A minibinder for the N-terminal domain of a tRNA methylthiotransferase

The target is the MTTase N-terminal domain of tRNA-2-methylthio-N(6)-dimethylallyladenosine synthase from Chloroflexus aurantiacus. The site consists mainly of one face of a helix and the loop beside it, and the binder is a three-helix protein of 80 residues. All structures here, and all gains or losses of binding, are computed rather than measured.

Target sequence: RRYYVWTVGCQMNISDSERLEAALQGVGYSPATRPEDASFIVLNSCSVRASAEERILGKLGELVRVKRQHPDTRIVLWGCMVGPNNRSIFADQLPMVDHFVSPSAVDEVVALAPNPIY

Starting binder: SEEERRRREEERRLRRYRRLFREALEKAKEAKRRGEEVDIMYTLFQILYANFKPGYGDSEEFRREIKRIWDETIRELDAS

Backbone model:
């Protein structure tokens, strides 16, 4: 069980990502250095500017290749970019994203991580 | 009304996406018959990206339909 966390934004985003990674490790996940090695991927973004949207979309282009090869890989978009007031990122729907999570406690994101089944 | 105008615009966009996804699927099926590898998810992503219009407030129904045709297109290619 490996995770990959990708962060775009301010110091609060970076801090939230660090807490998320610690919580994931606490439930038995290990970090992956590449997204193709992860079964749980979190994009943490807290910017509504067009440049942040382009970075997220570009990353999703990479991640759909990963998801094609590993269909069980879960992709979560987390952060204030997912708020009710940010309509631009969702204009065309992001079907490769499995969960959209508003800014919240890291526990809500951890709860979305699949448990191992052997 | 403004809501009716938005709904009509969403219907136009859905028709465009359905057409583009169908065209991509048929090309991918033809390539698959020739023994070629086709990255259908990336192809559909490029269609979404090329037609992305920032600032549009999309309804829940629109988002569900995009997900539906995305999943259907992939399943149809894999079954071909």
């Amino acid at each position: 069980r490996r995770y990959y966390v990708w962060t775009v934004g301010c110091q609060m985003n970076i801090s939230d990502s660090e807490r998320l990674e610690a919580a994931l490790q606490g439930v038995g996940y290990s970090p992956a250095t590449r997204p193709e090695d992860a079964s749980f991927i979190v994009l943490n973004s807290c910017s509504v500017r067009a440049s942040a949207e382009e970075r997220i979309l570009g990353k999703l282009g990479e991640l759909v290749r990963v998801k094609r090869q590993h269909p069980d890989t879960r992709i979560v978009l987390w952060g204030c970019m997912v708020g009710p007031n940010n309509r631009s990122i969702f204009a065309d729907q992001l079907p490769m994203v499995d969960h959209f999570v508003s800014p919240s406690a890291v526990d809500e994101v951890v709860a979305l991580a699949p448990n191992p089944i052997y | 009304s403004e809501e009716e105008r938005r709904r009509r615009e969403e219907e136009r966009r859905l028709r465009r996406y359905r057409r583009l996804f169908r065209e991509a699927l048929e090309k991918a099926k033809e390539a698959k018959r020739r023994g070629e590898e086709v990255d259908i998810m990336y192809t559909l992503f490029q269609i979404l990206y090329a037609n992305f219009k920032p600032g549009y407030g999309d309804s829940e129904e629109f988002r569900r339909e995009i997900k539906r045709i995305w999943d259907e297109t992939i399943r149809e290619l894999d079954a071909s």

The target helix presents L57, L60, G61 and V64, followed by the basic R65, K67 and R68. The loop runs from S88 to M96 and includes the acidic D92. The binder meets this surface chiefly with its second and third helices. Each mutant is made from the best design so far and compared with it.

Y42W enlarges a tyrosine in the binder's second helix that lies against target G61, V64 and R65. Per the model, it probably impairs recognition severely. No reliable complex emerges, perhaps because the shallow surface over G61 accommodates a phenol ring but not an indole.

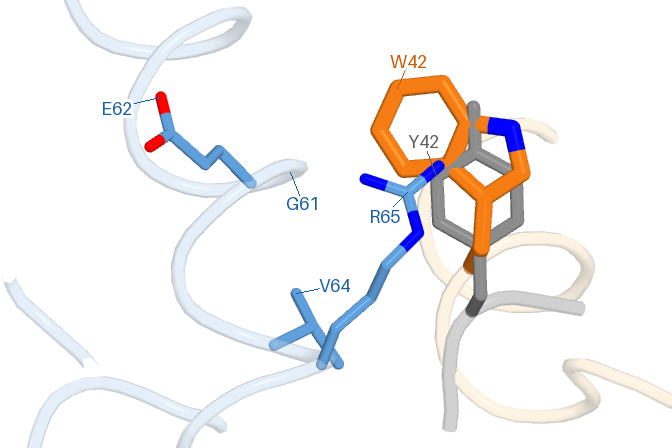
Y42W beside target G61, E62, V64 and R65, with the old side chain gray, the new one orange and target residues blue. These views use one predicted model apiece and draw its polar contacts as dashes; the discussion ignores those that don't recur across predictions.

R63P alters a third-helix arginine that has no lasting contact with the target. Predicted binding is far down against the best design so far, and the binder's placement becomes uncertain. Proline lacks the amide hydrogen a helix needs, so distortion is plausible.

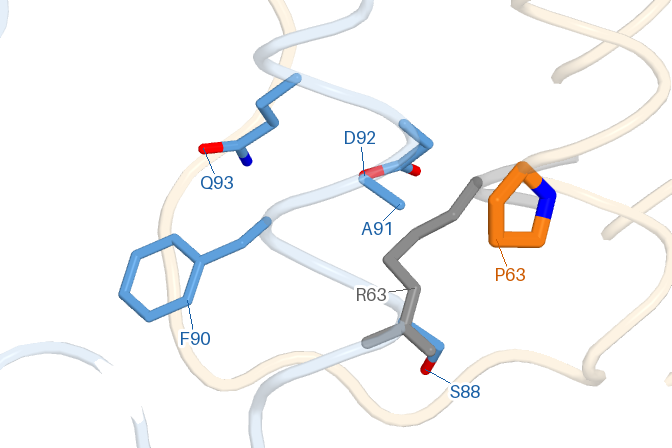
R63P with target S88, F90, A91, D92 and Q93.

R63Y puts an aromatic ring at the same position. Binding is expected to worsen greatly, again without a dependable docking. Since tyrosine can sit in a helix, the shared problem may be loss of the arginine, whose charge could complement nearby target D92.

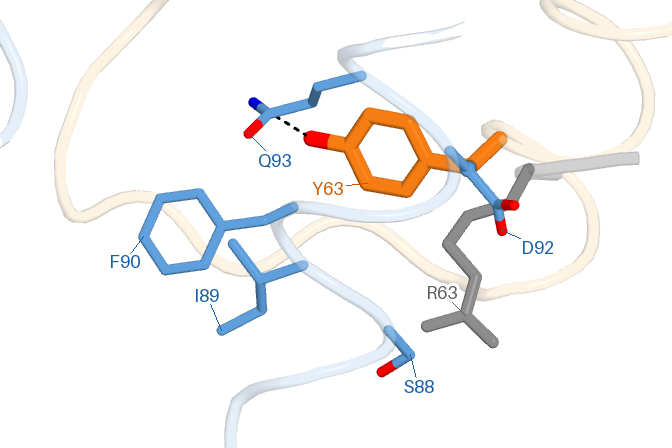
R63Y with target S88, I89, F90, D92 and Q93.

F45W expands the second-helix ring that covers target L57, L60, G61, V64 and M96. The model suggests that recognition suffers badly, and it cannot settle on a complex. Phenylalanine probably fills this hydrophobic hollow already.

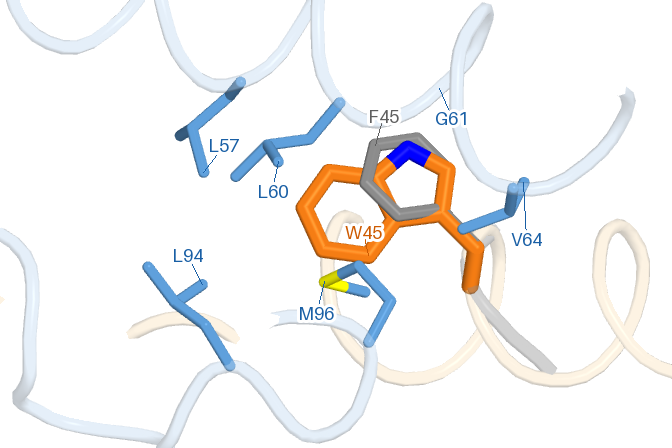
F45W among target L57, L60, G61, V64, L94 and M96.

F52G removes a ring that only grazes target I89, in the loop joining the binder's second and third helices. Computed binding falls steeply, leaving no trustworthy arrangement. So light a contact hardly explains this, though glycine may loosen the loop.

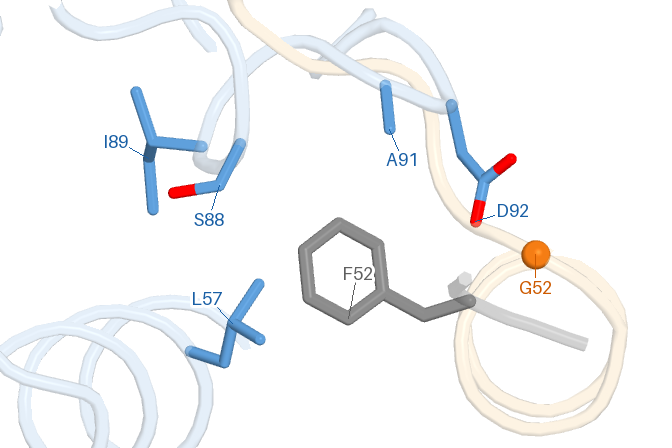
F52G, laid onto the earlier pose, with target L57, S88, I89, A91 and D92.

G55S adds a small polar side chain in that loop, where glycine makes no regular target contact. Binding is predicted to worsen. The serine forms a backbone-to-backbone hydrogen bond with target I89, and binder P54 meets target F90, but these additions may come at the price of a less favorable loop conformation.

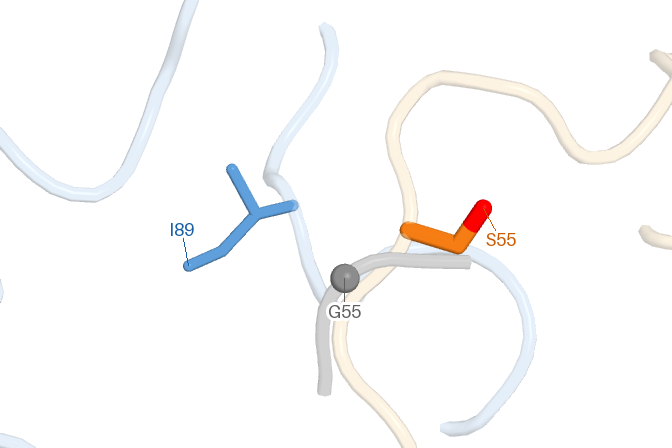
G55S near target I89, with the old binder laid onto the new pose.

G55L replaces the same glycine with something bulky and nonpolar. According to the model, recognition is probably much poorer, and no clear binding mode remains. Together with serine, this suggests a turn that prefers glycine and suffers more as the side chain grows.

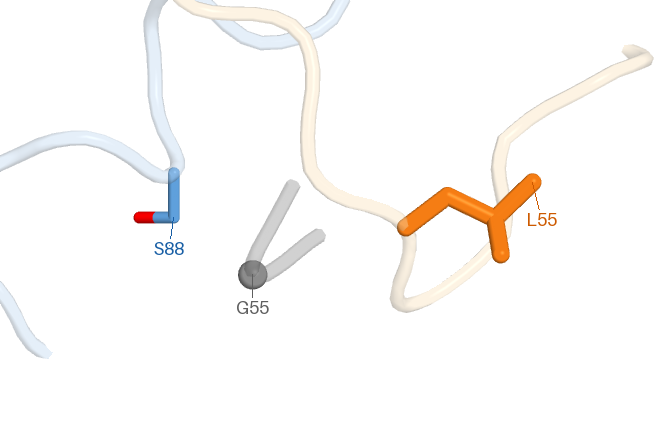
G55L, superimposed on the earlier pose, with target S88.

W70L shrinks the third-helix tryptophan that rests on target V64, P95 and M96. Predicted binding drops sharply, and the complex is poorly defined. Leucine is probably too small to bridge the target's helix and loop as the indole does.

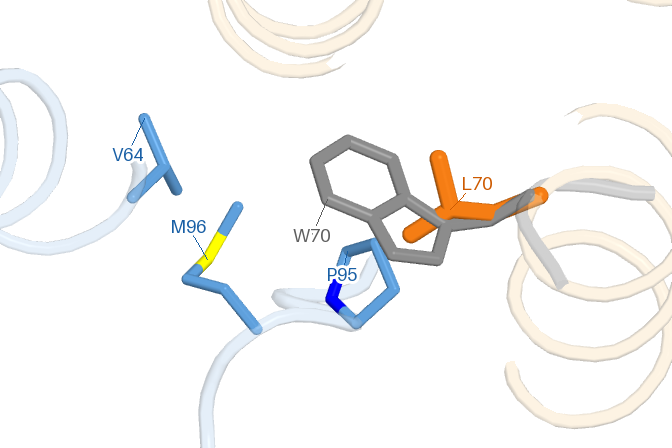
W70L, laid onto the earlier pose, with target V64, P95 and M96.

I40W enlarges an isoleucine that leans on target R68 from the start of the second helix. Modelled binding worsens greatly, with no credible docking. The indole may crowd either the arginine or the binder's own helices.

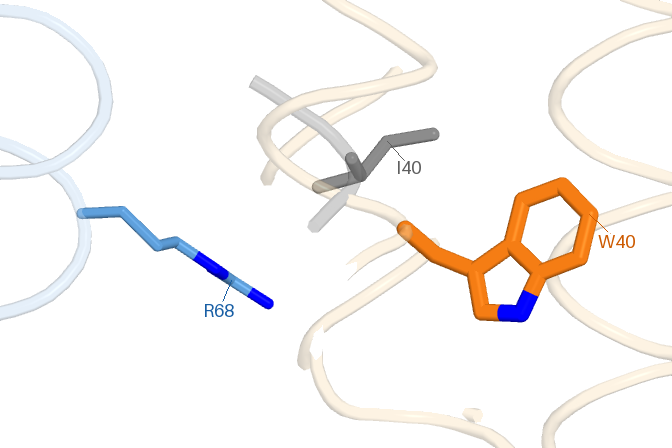
I40W, overlaid on the earlier pose, with target R68.

Y17H changes a first-helix tyrosine that has no consistent target partner. Per the model, it probably damages recognition heavily, leaving the orientation unresolved. Interface contacts do not explain this; the tyrosine may support the binder's fold.

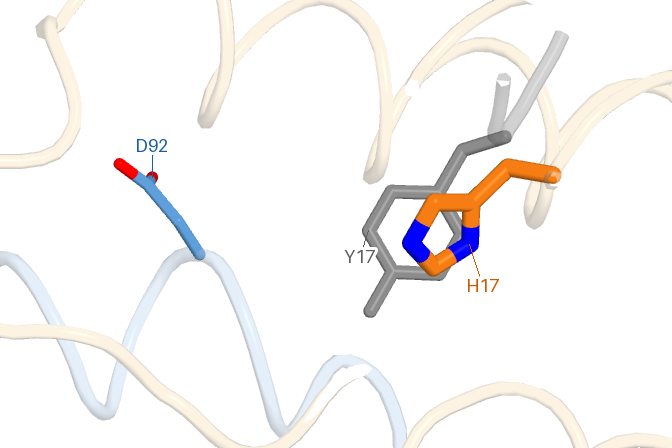
Y17H with target D92.

I66L moves the branch point of a third-helix side chain that sits on target P95. Predicted binding is up, and this mutant replaces the starting binder as the best design so far. Leucine keeps P95 and reaches target Q93, while binder M41 picks up target V64. Its shape probably fits the target loop better, and it also suits a helix well.

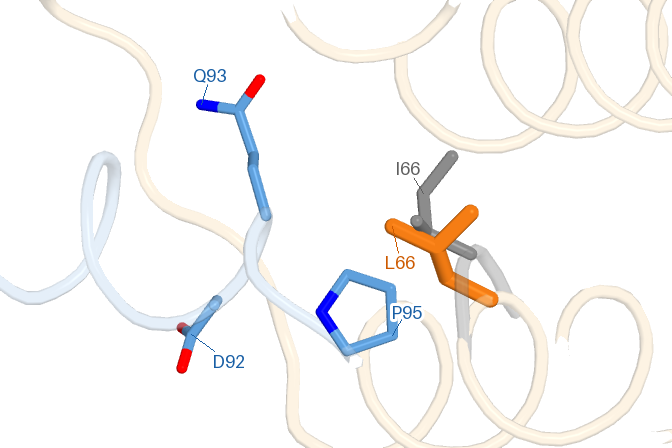
I66L with target D92, Q93 and P95.

N51M, made with I66L in place, replaces an asparagine at the end of the second helix that brushes target Q93. Binding is expected to become far worse, and the binder finds no definite position. The faint contact offers little explanation, though asparagine may help terminate the helix.

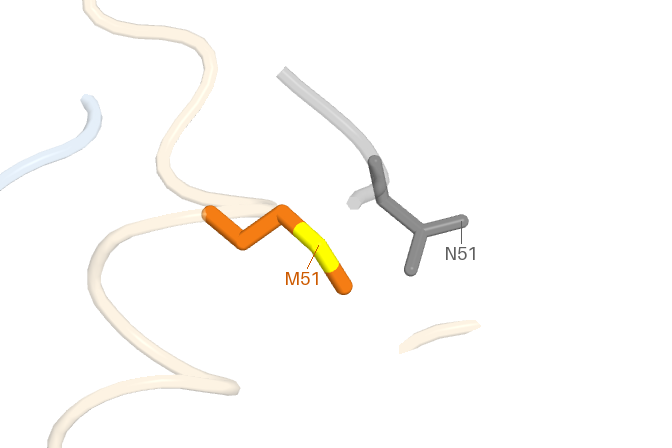
N51M laid onto the earlier pose, with no target residue close enough to draw.

Y56R puts a positive charge in the binder loop, where tyrosine skims target I89. The model indicates that recognition probably stays about the same, and the mutation is not kept. Arginine lightly touches target S88 and D92, and binder F52 settles on target L57. Position 56 seems peripheral with either side chain.

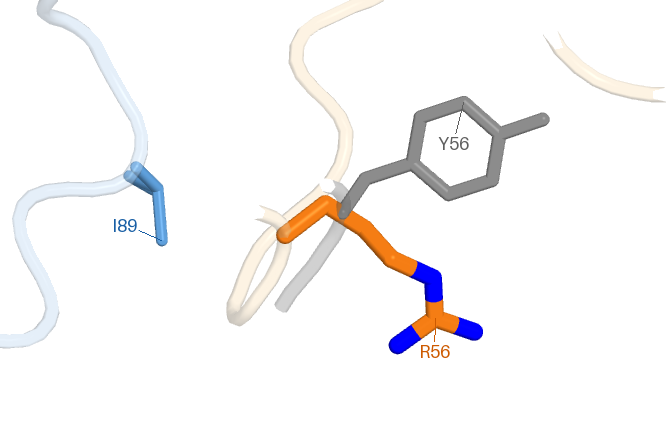
Y56R with target I89.

V38Q makes a loop residue just before the second helix longer and polar; the valine has only marginal contact with target R68. Computed binding is far below that of the best design so far, with no convincing complex. The contacts give no clear reason, but valine may brace the binder locally.

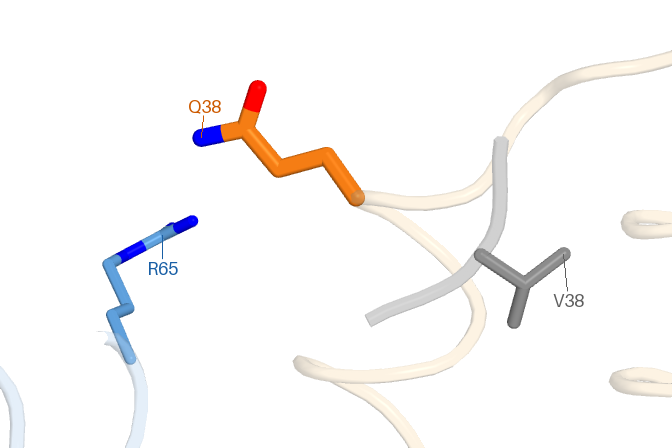
V38Q, laid onto the earlier pose, with target R65.

D58A removes a binder loop carboxylate that lies against the equally negative target D92. Predicted binding improves, and D58A is carried forward with I66L. Alanine still touches D92 and adds a backbone hydrogen bond to it. Binder D39 also meets target R68, binder F52 meets target L57, and binder G55 makes a backbone hydrogen bond to target E53. Relief of charge repulsion is the likely cause.

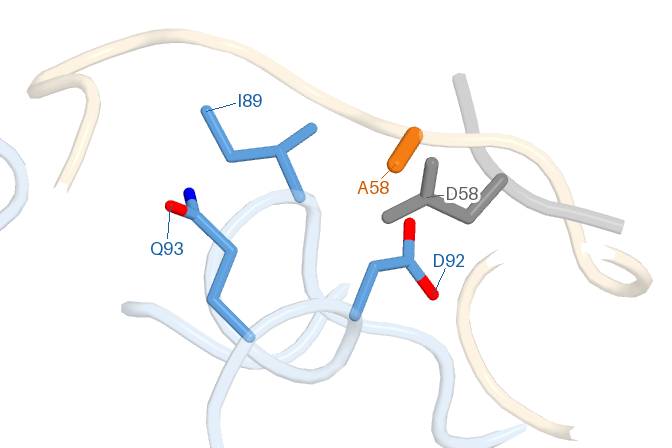
D58A with target I89, D92 and Q93.

Y49V trims a second-helix tyrosine that contacts target L57. Per the model, it probably enhances recognition, so it joins I66L and D58A. Valine has no persistent target contact, and the backbone hydrogen bonds from binder K53 to target Q93 and binder G55 to target E53 disappear. Binder F45, however, regains target M96, so removing a bulky neighbor may let that ring seat better.

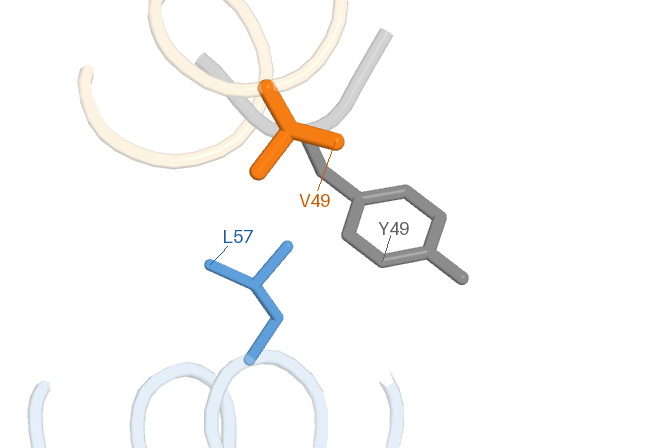
Y49V with target L57.

D78Q neutralizes the third-helix aspartate that forms a salt bridge with target R68. Predicted binding is down by a wide margin. Glutamine does not engage the target, and although binder E37 now pairs with R68 and binder K53 recovers its bond to target Q93, neither compensates. The original bridge probably anchors the end of the third helix.

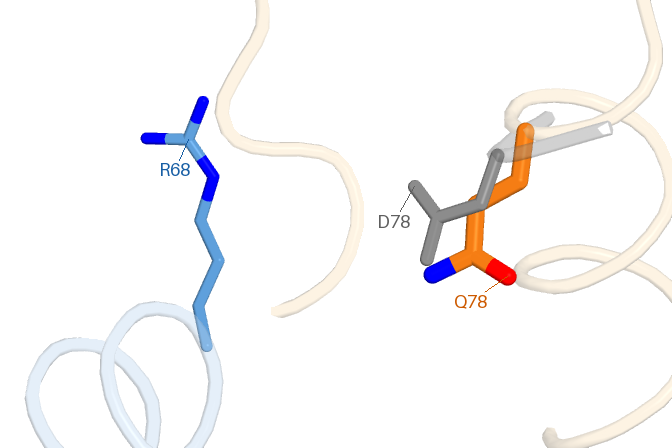
D78Q with target R68.

A58G removes the methyl group from the binder alanine that touches and hydrogen bonds to target D92. Binding is predicted to hold, and alanine stays. Glycine loses the packing but retains the backbone bond, which suggests that the benefit of D58A owes more to losing the acid than to the methyl contact.

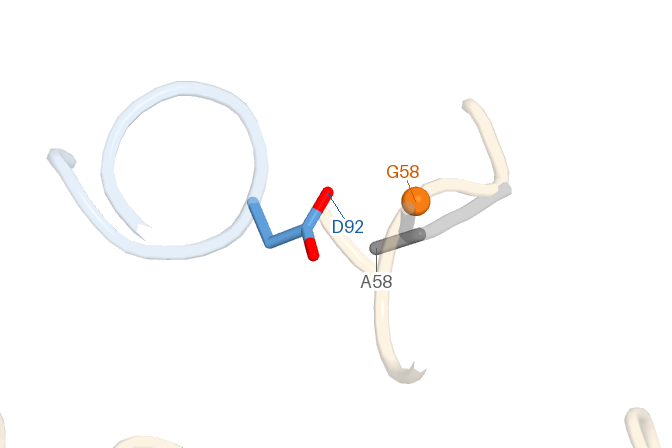
A58G with target D92.

W70Y substitutes a smaller aromatic for the binder tryptophan spanning target V64, P95 and M96. In the model this probably impairs recognition, and tryptophan is retained. Tyrosine holds P95 and M96, but both it and binder M41 lose V64. As with leucine, insufficient reach is the likely trouble.

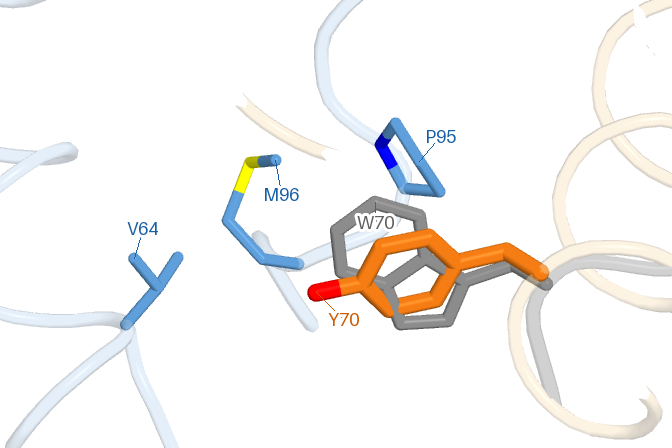
W70Y with target V64, P95 and M96.

The best design overall is Y49V/D58A/I66L. It is predicted to bind far better than the starting binder, and its interface is modelled with confidence.

Final binder: SEEERRRREEERRLRRYRRLFREALEKAKEAKRRGEEVDIMYTLFQILVANFKPGYGASEEFRRELKRIWDETIRELDAS

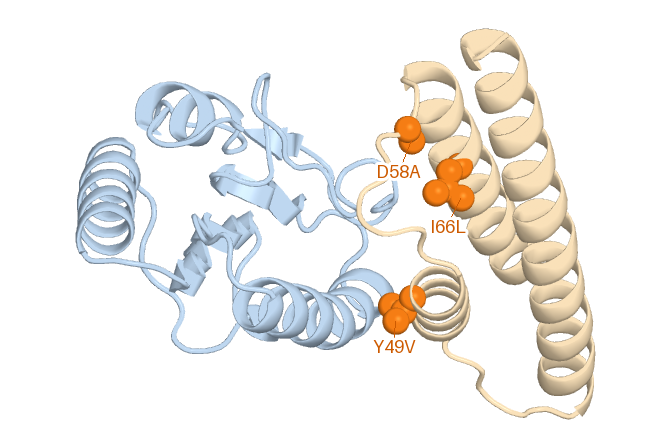
The whole final complex, with the target pale blue, the binder pale orange and the side chains of V49, A58 and L66 as orange spheres.

The predictions favor a closely fitted hydrophobic center. On the binder, that means Y42 and F45 over target G61 and V64, M41 alongside them, and a full-sized W70 reaching from target V64 to P95 and M96. Binder L48, L66 and K67 gather around target P95, with leucine preferred to isoleucine at 66 and the lysine hydrogen bonding to the target backbone. Extra bulk is no advantage in itself: tryptophan is disfavored at binder positions 40, 42 and 45, and valine is preferred to tyrosine at 49.

Around that center, the predictions favor complementary charge. Binder D39 and D78 pair with target R65 and R68, and the acid at 78 is worth keeping. Near target D92, the binder does best with a small neutral residue at 58 and arginine at 63. The model also favors retaining binder F52, which finally lies against target L57, F90 and Q93, along with binder Y17, V38, N51 and G55. All of these start with little or no target contact, yet every replacement tried lowers predicted binding, so sparse contact should not be taken to mean that a position is free to change.